# Minibinder mutations against a Filimonas universal stress protein

The target is a universal stress protein family protein from Filimonas, possibly a single domain of it.

Target sequence: MKNIVIPTDFTVHSLDIIVATVEKYKAEQLNILLMHGLTMPDSLSDLLLFGRNNDRYKLITKEFENACMIIKNRYASVITNISIRFMHGNTRHAFRNFLHANTIDLIVYPADYVLQKACNNSIDISGLLTYAKCDIDRVALQPQPGDVKQIRMADLLLAVS

Starting binder sequence: SKEFFEELREASKELKKQMKKNGLSEDIIEYVTGGFDEIIDNQDNIDYEYVEEQYELLSDAVKDLKKKGGDPDIIKALTELVKILDKELNQ

Predicted complex (target, then binder):
Amino acid sequence: MKNIVIPTDFTVHSLDIIVATVEKYKAEQLNILLMHGLTMPDSLSDLLLFGRNNDRYKLITKEFENACMIIKNRYASVITNISIRFMHGNTRHAFRNFLHANTIDLIVYPADYVLQKACNNSIDISGLLTYAKCDIDRVALQPQPGDVKQIRMADLLLAVS
Amino acid sequence: SKEFFEELREASKELKKQMKKNGLSEDIIEYVTGGFDEIIDNQDNIDYEYVEEQYELLSDAVKDLKKKGGDPDIIKALTELVKILDKELNQ
């Protein structure tokens, strides 16, 4: 069992990275955590008073959830679970705490795709990668030359699933 | 000291309990308390600058929550953490 974190921008297209990852690690059992970083609230007290507000979960569209379910079901022999987690804060400690709390063994980061900004508070975690204590694998969303046919998310969604 | 880590662990656990009781989601609880778990897991290499940052953050939060009418059980749990960090910083 390998606990993998993959940053997400909540676009269905970005989920092609999961398909590529499964092809690379198909001898493994993968627990996949899709992560999205958000800036820290102005103060800890505001977070504790108003943190019951779940507006951030609106970033997770029904289309995105359905796509995750389709991927999980298609690759159920490799993927144990797909979950979504928010990371709060843009600091070395926030990032390392997140990785530790979620027992992350590997970070999979897109090699050929620039994550889109999902909301005003979204964080670009690329600058935090150097603080990881675990391995980092940069995985291309596009099939490499000579690869066996790789299914795209668009194809999965167009098929009668 | 060994006493510090044991006290920090117990106080962090109590804060997590009160945050869950108050309906705060796991990602918020992880954000607030995750740094204490890191300190506890790295006893041989304590980052005292980080400990001081946590002390100041929590102290400000206690002051603000008292002023704004925050949950008394959360305020109590935070206050205990402040005391533990203060003791370690000023031993």

All structures and binding outcomes here are computational predictions, not experimental measurements.

## Ala61Gly

The Ala61Gly candidate comes out behind the starting design in the prediction. Ala61, in the binder's third helix, packs against target Leu44, whereas glycine only grazes Leu44 and Ser45. Losing the methyl group probably weakens both this hydrophobic contact and the helix. The starting design remains the baseline.

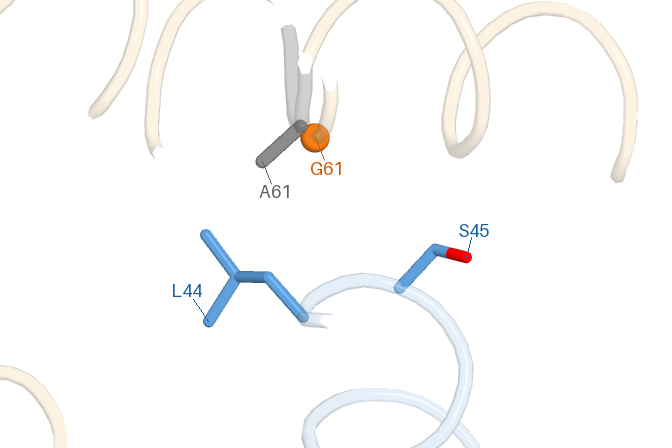
Ala61Gly beside target Leu44 and Ser45, with the old side chain gray, the new one orange and target residues blue. Here and below, any dashes link polar atoms that lie close in one sampled model; the text follows the consensus of the predictions, so the two can differ.

## Ile28Leu and Asp41Tyr

The predicted effect of these second-helix mutations is positive. Leu28 keeps isoleucine's contacts with target Leu47, Arg56 and His88 and also reaches Gly51. Tyr41 gives up aspartate's hydrogen bond to target His100 but still packs against it, a role suited to an aromatic ring. Either mutation could be responsible, and both enter the baseline.

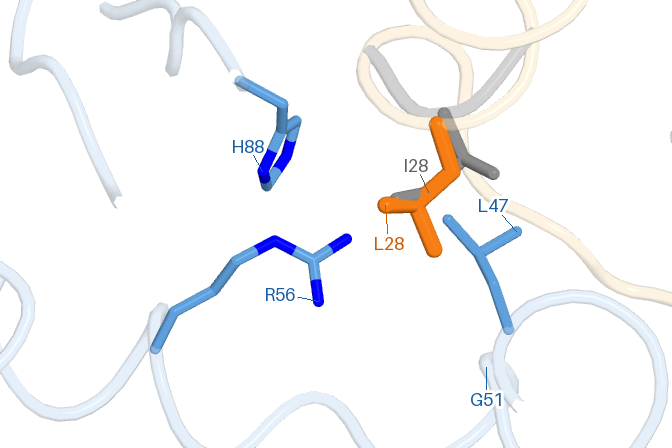
Ile28Leu with target Leu47, Gly51, Arg56 and His88.

## Leu24Phe and Leu57Trp

This pair is expected to hurt greatly. In the baseline, binder loop residue Leu24 touches target Gly51, and third-helix Leu57 rests on target Leu44. The candidate has no reliable modelled placement, so crowding by either larger ring is only a conjecture. The baseline stands.

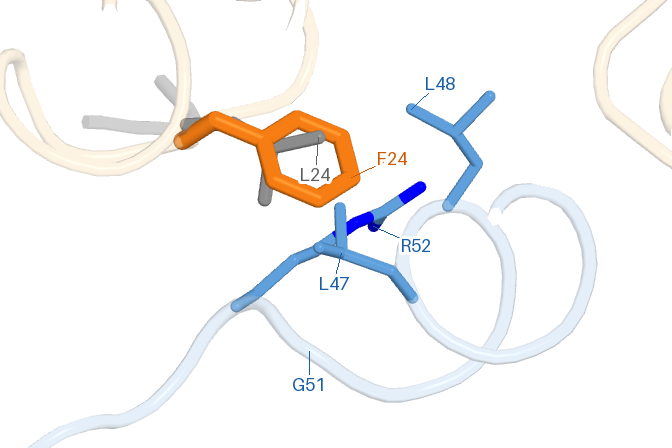
Leu24Phe with target Leu47, Leu48, Gly51 and Arg52.

## Ser25Asp and Glu30Ile

Together these mutations come out ahead in the prediction. In the binder's loop, Asp25 replaces serine's hydrogen bond to target Arg56 with a salt bridge and adds a hydrogen bond to Tyr57. In the second helix, Ile30 sheds glutamate's polar links to target Arg85 and Asn102 but keeps a nonpolar contact with Ala101.

Binder Asp27 meanwhile trades its bonds to target Arg56, Tyr57 and His88 for contacts with Arg85 and the Phe86 backbone. The gain may reflect this redistribution of acidic groups, though neither mutation is isolated. Both are carried forward.

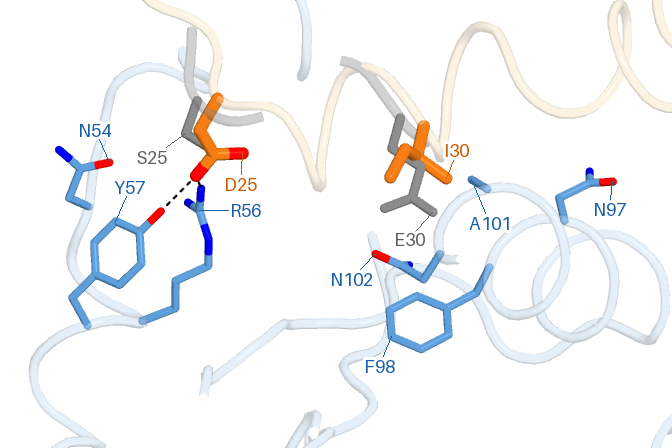
Ser25Asp and Glu30Ile with target residues including Arg56, Tyr57, Ala101 and Asn102.

## Leu65Glu and Ile74Ala

The candidate falls far behind in the prediction. Third-helix Leu65 covers target Ser45, Leu48 and Leu49, while glutamate offers only a hydrogen bond to Ser45. Shortening fourth-helix Ile74 removes a faint contact with target Leu48. Placing charge beside the target's leucines is a likely cost, although Ala74 could also loosen the binder's fold. Neither is kept.

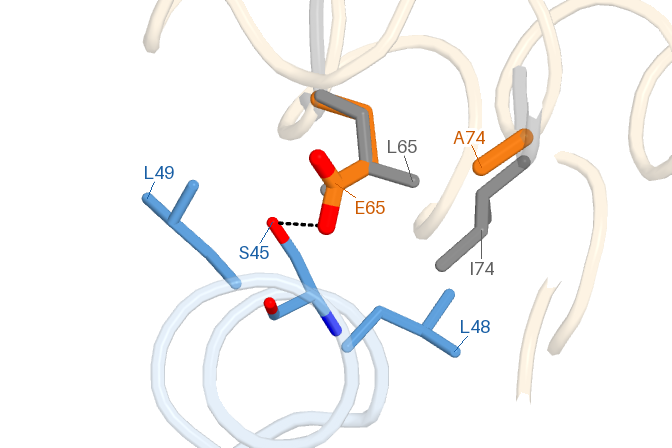
Leu65Glu and Ile74Ala with target Ser45, Leu48 and Leu49.

## Asn42Lys

Asn42Lys has a strongly negative predicted effect and is discarded. Second-helix Asn42 has no persistent target contact, yet with lysine the complex cannot be modelled confidently. Repulsion from nearby target Lys133 is conceivable, but the contacts do not establish a cause.

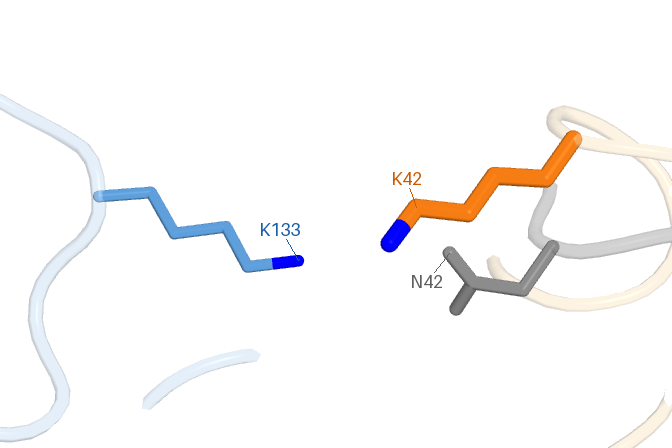
Asn42Lys, laid onto the baseline's pose, near target Lys133.

## Leu24Arg and Asp64Tyr

These mutations are expected to hurt badly. Binder Leu24 now lies against target Leu48, Gly51 and Arg52, and third-helix Asp64 hydrogen-bonds to target Ser45. No dependable pose emerges for the candidate. Arginine might repel target Arg52, or tyrosine might be too bulky beside Ser45. The baseline is unchanged.

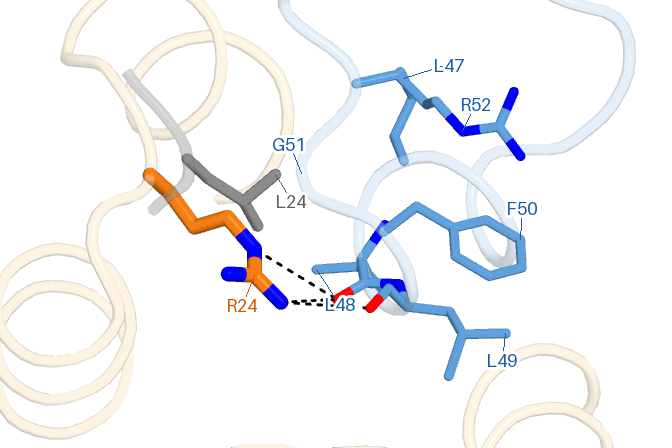
Leu24Arg beside the target stretch from Leu47 to Arg52.

## Met19Asp and Ala61His

The prediction puts this pair well behind, and it is dropped. First-helix Met19 and third-helix Ala61 pack against target Leu48 and Leu44, respectively. The candidate's placement is uncertain, but a charged group and a larger polar ring are plausibly poor partners for these leucines.

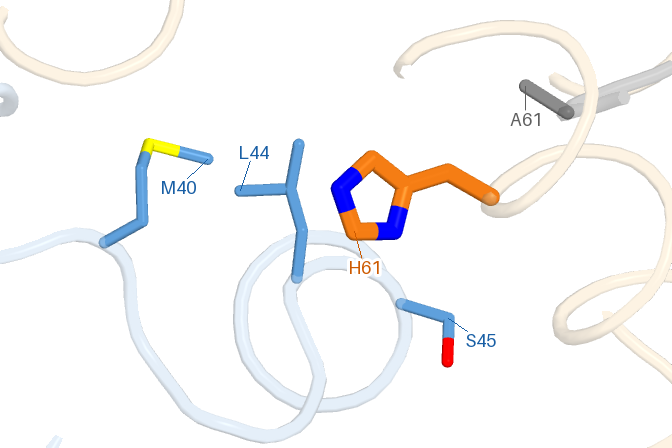
Ala61His with target Met40, Leu44 and Ser45.

## Leu28Phe and Leu58Lys

Here the predicted effect is negative. Phe28 retains leucine's contacts and extends to target Met40, while third-helix Lys58 packs against target Leu44, which Leu58 only brushes. However, binder Val32 shifts from target Leu44 to Leu48, and binder Asp64 loses its hydrogen bond to target Ser45. The added contacts may come at the price of a poorer overall fit. The baseline is retained.

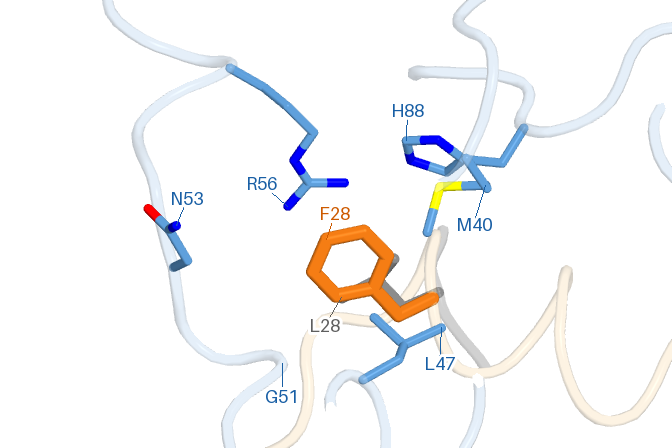
Leu28Phe with target residues including Met40, Leu47, Arg56 and His88.

## Leu24Phe and Leu65Lys

This candidate comes out behind in the prediction and is set aside. Phe24 keeps leucine's contacts with target Leu48 and Gly51 but not Arg52. Lys65 touches only target Leu48, leaving Ser45 and Leu49, and binder Met19 loses Leu48. As with Glu65, a charged side chain appears to cover this hydrophobic patch poorly.

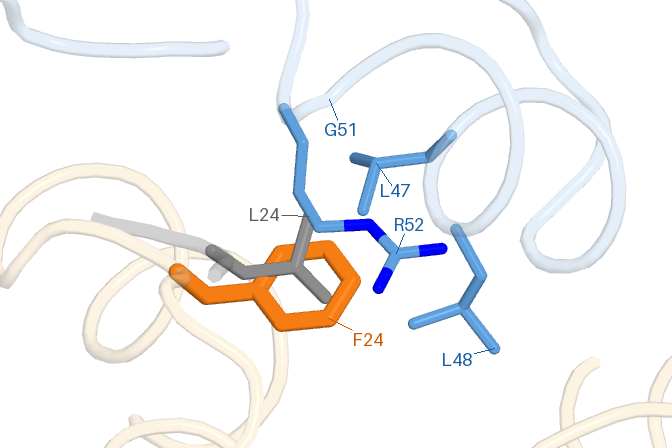
Leu24Phe with target Leu47, Leu48, Gly51 and Arg52.

## Leu28Val and Gly34Ser

These second-helix mutations are expected to hurt. The shorter Val28 retains target Leu47 but no longer reaches Gly51, Arg56 or His88. Ser34 packs against target Asn97, which glycine scarcely meets, and binder Asp27 swings back toward target Arg56 and His88. Reduced reach at position 28 may contribute, but the pairing leaves this open. Neither is adopted.

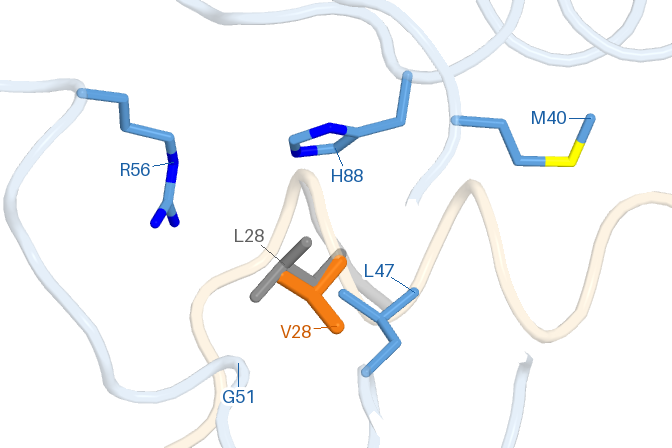
Leu28Val with target Met40, Leu47, Gly51, Arg56 and His88.

## Ile30Val

The predicted effect of Ile30Val is negative, so isoleucine stays. Both residues pack against target Ala101, and binder Asn42 even gains a hydrogen bond to target Lys133. These contacts do not explain the decline, though valine may simply bury less nonpolar surface.

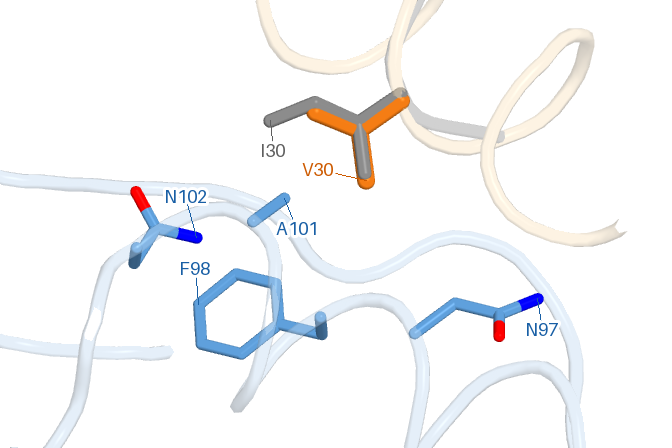
Ile30Val with target Asn97, Phe98, Ala101 and Asn102.

## Met19Trp and Asp64Tyr

The prediction places this candidate far behind the baseline, which stands. Large rings replace Met19, which packs against target Leu48, and Asp64, which hydrogen-bonds to target Ser45. The complex has no trustworthy pose. Both candidates containing Tyr64 behave this way, casting suspicion on it, although each carries another mutation.

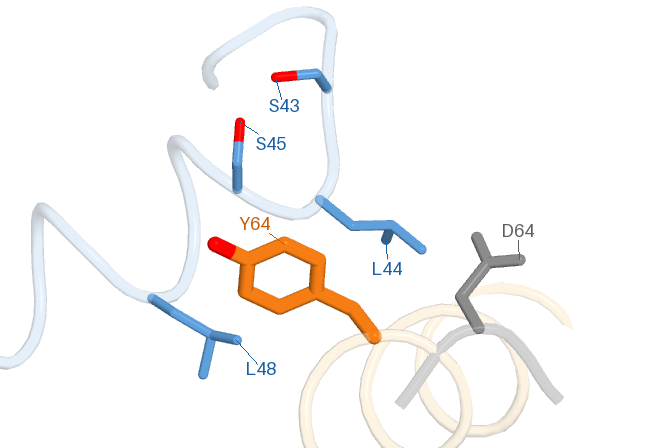
Asp64Tyr with target Ser43, Leu44, Ser45 and Leu48.

## Leu24Phe

On its own, Leu24Phe is expected to help, and it joins the baseline. The ring packs against target Leu48 and Arg52 but loses Gly51, while binder Leu28 loses target Leu47 and Gly51. The contacts alone do not account for the gain, though a flat ring may fit leucine and arginine more closely.

The earlier setbacks with Phe24 therefore point to Lys65 and, less directly because the baseline then differed, to Trp57.

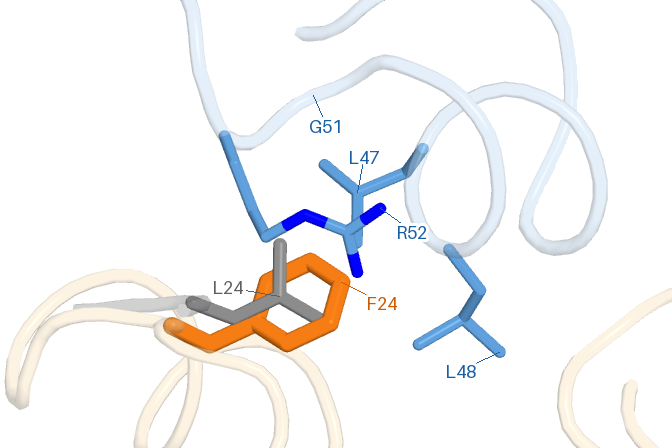
Leu24Phe with target Leu47, Leu48, Gly51 and Arg52.

## Glu26Lys and Leu81Ala

This pair comes out behind in the prediction. Second-helix Glu26 forms a salt bridge with target Arg85, whereas lysine brings a like charge close to it. Fourth-helix position 81 has no lasting target contact as either residue. Repulsion is a plausible cause, although Ala81 could affect the binder's own packing. Neither is retained.

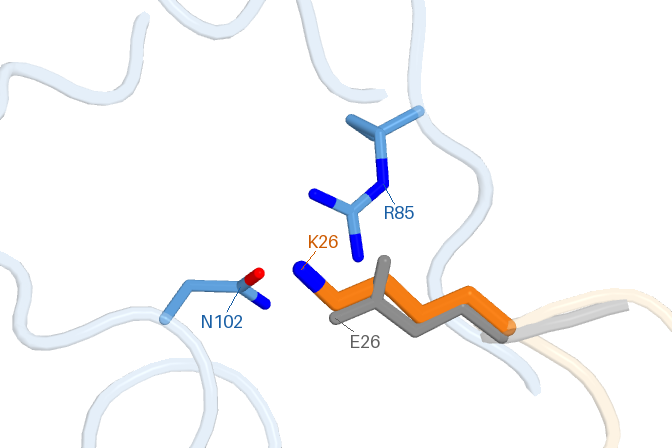
Glu26Lys with target Arg85 and Asn102.

## Gly34Ser and Tyr41Glu

The predicted effect is negative, leaving the baseline unchanged. Ser34 turns glycine's marginal contact with target Asn97 into packing and a hydrogen bond, but Glu41 hardly reaches target His100, on which tyrosine rests. Lost ring packing may outweigh the new bond. Ser34 could also be a liability, since both candidates carrying it fall behind.

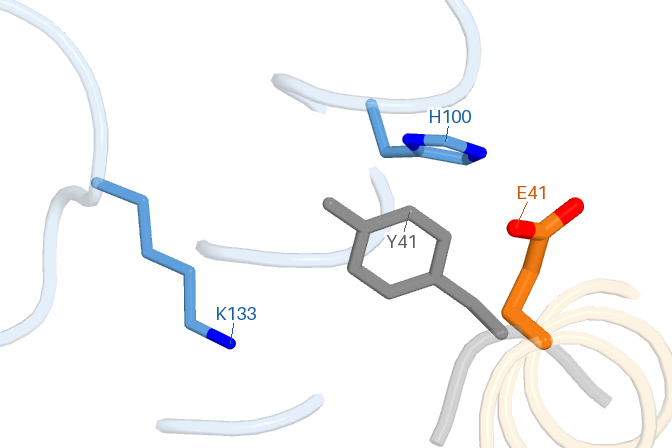
Tyr41Glu with target His100 and Lys133.

## Final design

The best design carries Leu24Phe, Ser25Asp, Ile28Leu, Glu30Ile and Asp41Tyr. It comes out far ahead of the starting design in the prediction, with a confidently modelled interface.

Final binder sequence: SKEFFEELREASKELKKQMKKNGFDEDLIIYVTGGFDEIIYNQDNIDYEYVEEQYELLSDAVKDLKKKGGDPDIIKALTELVKILDKELNQ

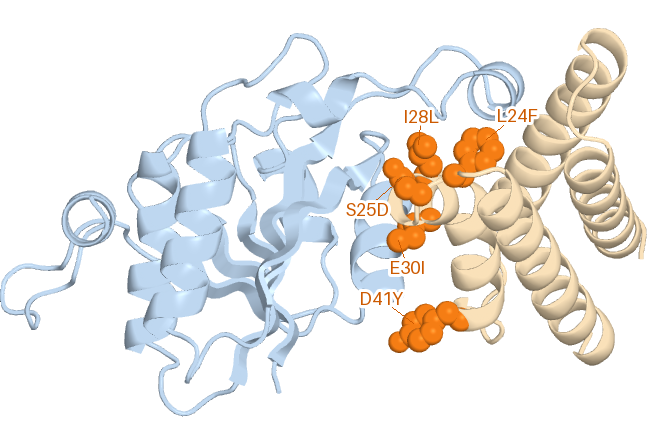
The final complex, with the target pale blue, the binder pale orange and the mutated side chains as orange spheres.

## What the predictions favor

The predictions favor nonpolar cover for the target's leucines: binder Val32, Leu57 and Ala61 on Leu44, Met19 and Phe24 on Leu48, and Leu65 on Leu48 and Leu49. Binder Tyr31 packs against target Met40, Leu47 and His88. The preferred designs also have leucine at binder position 28 against target Arg56 and His88, isoleucine at 30 against Ala101, and tyrosine at 41 against His100.

Around this packing, they favor complementary polar groups. Binder Asp25 pairs with target Arg56, and binder Glu26 and Asp27 with target Arg85. Binder Asp64 hydrogen-bonds to target Ser45, and binder Lys68 pairs with target Asp46.

Single mutations argue against Gly61, Val30 and Lys42 in the binder. Paired mutations suggest, less firmly, avoiding charge at positions 19 and 65, positive charge at 24 and 26, smaller or larger replacements for Leu28, and bulky rings at 19, 57, 61 and 64.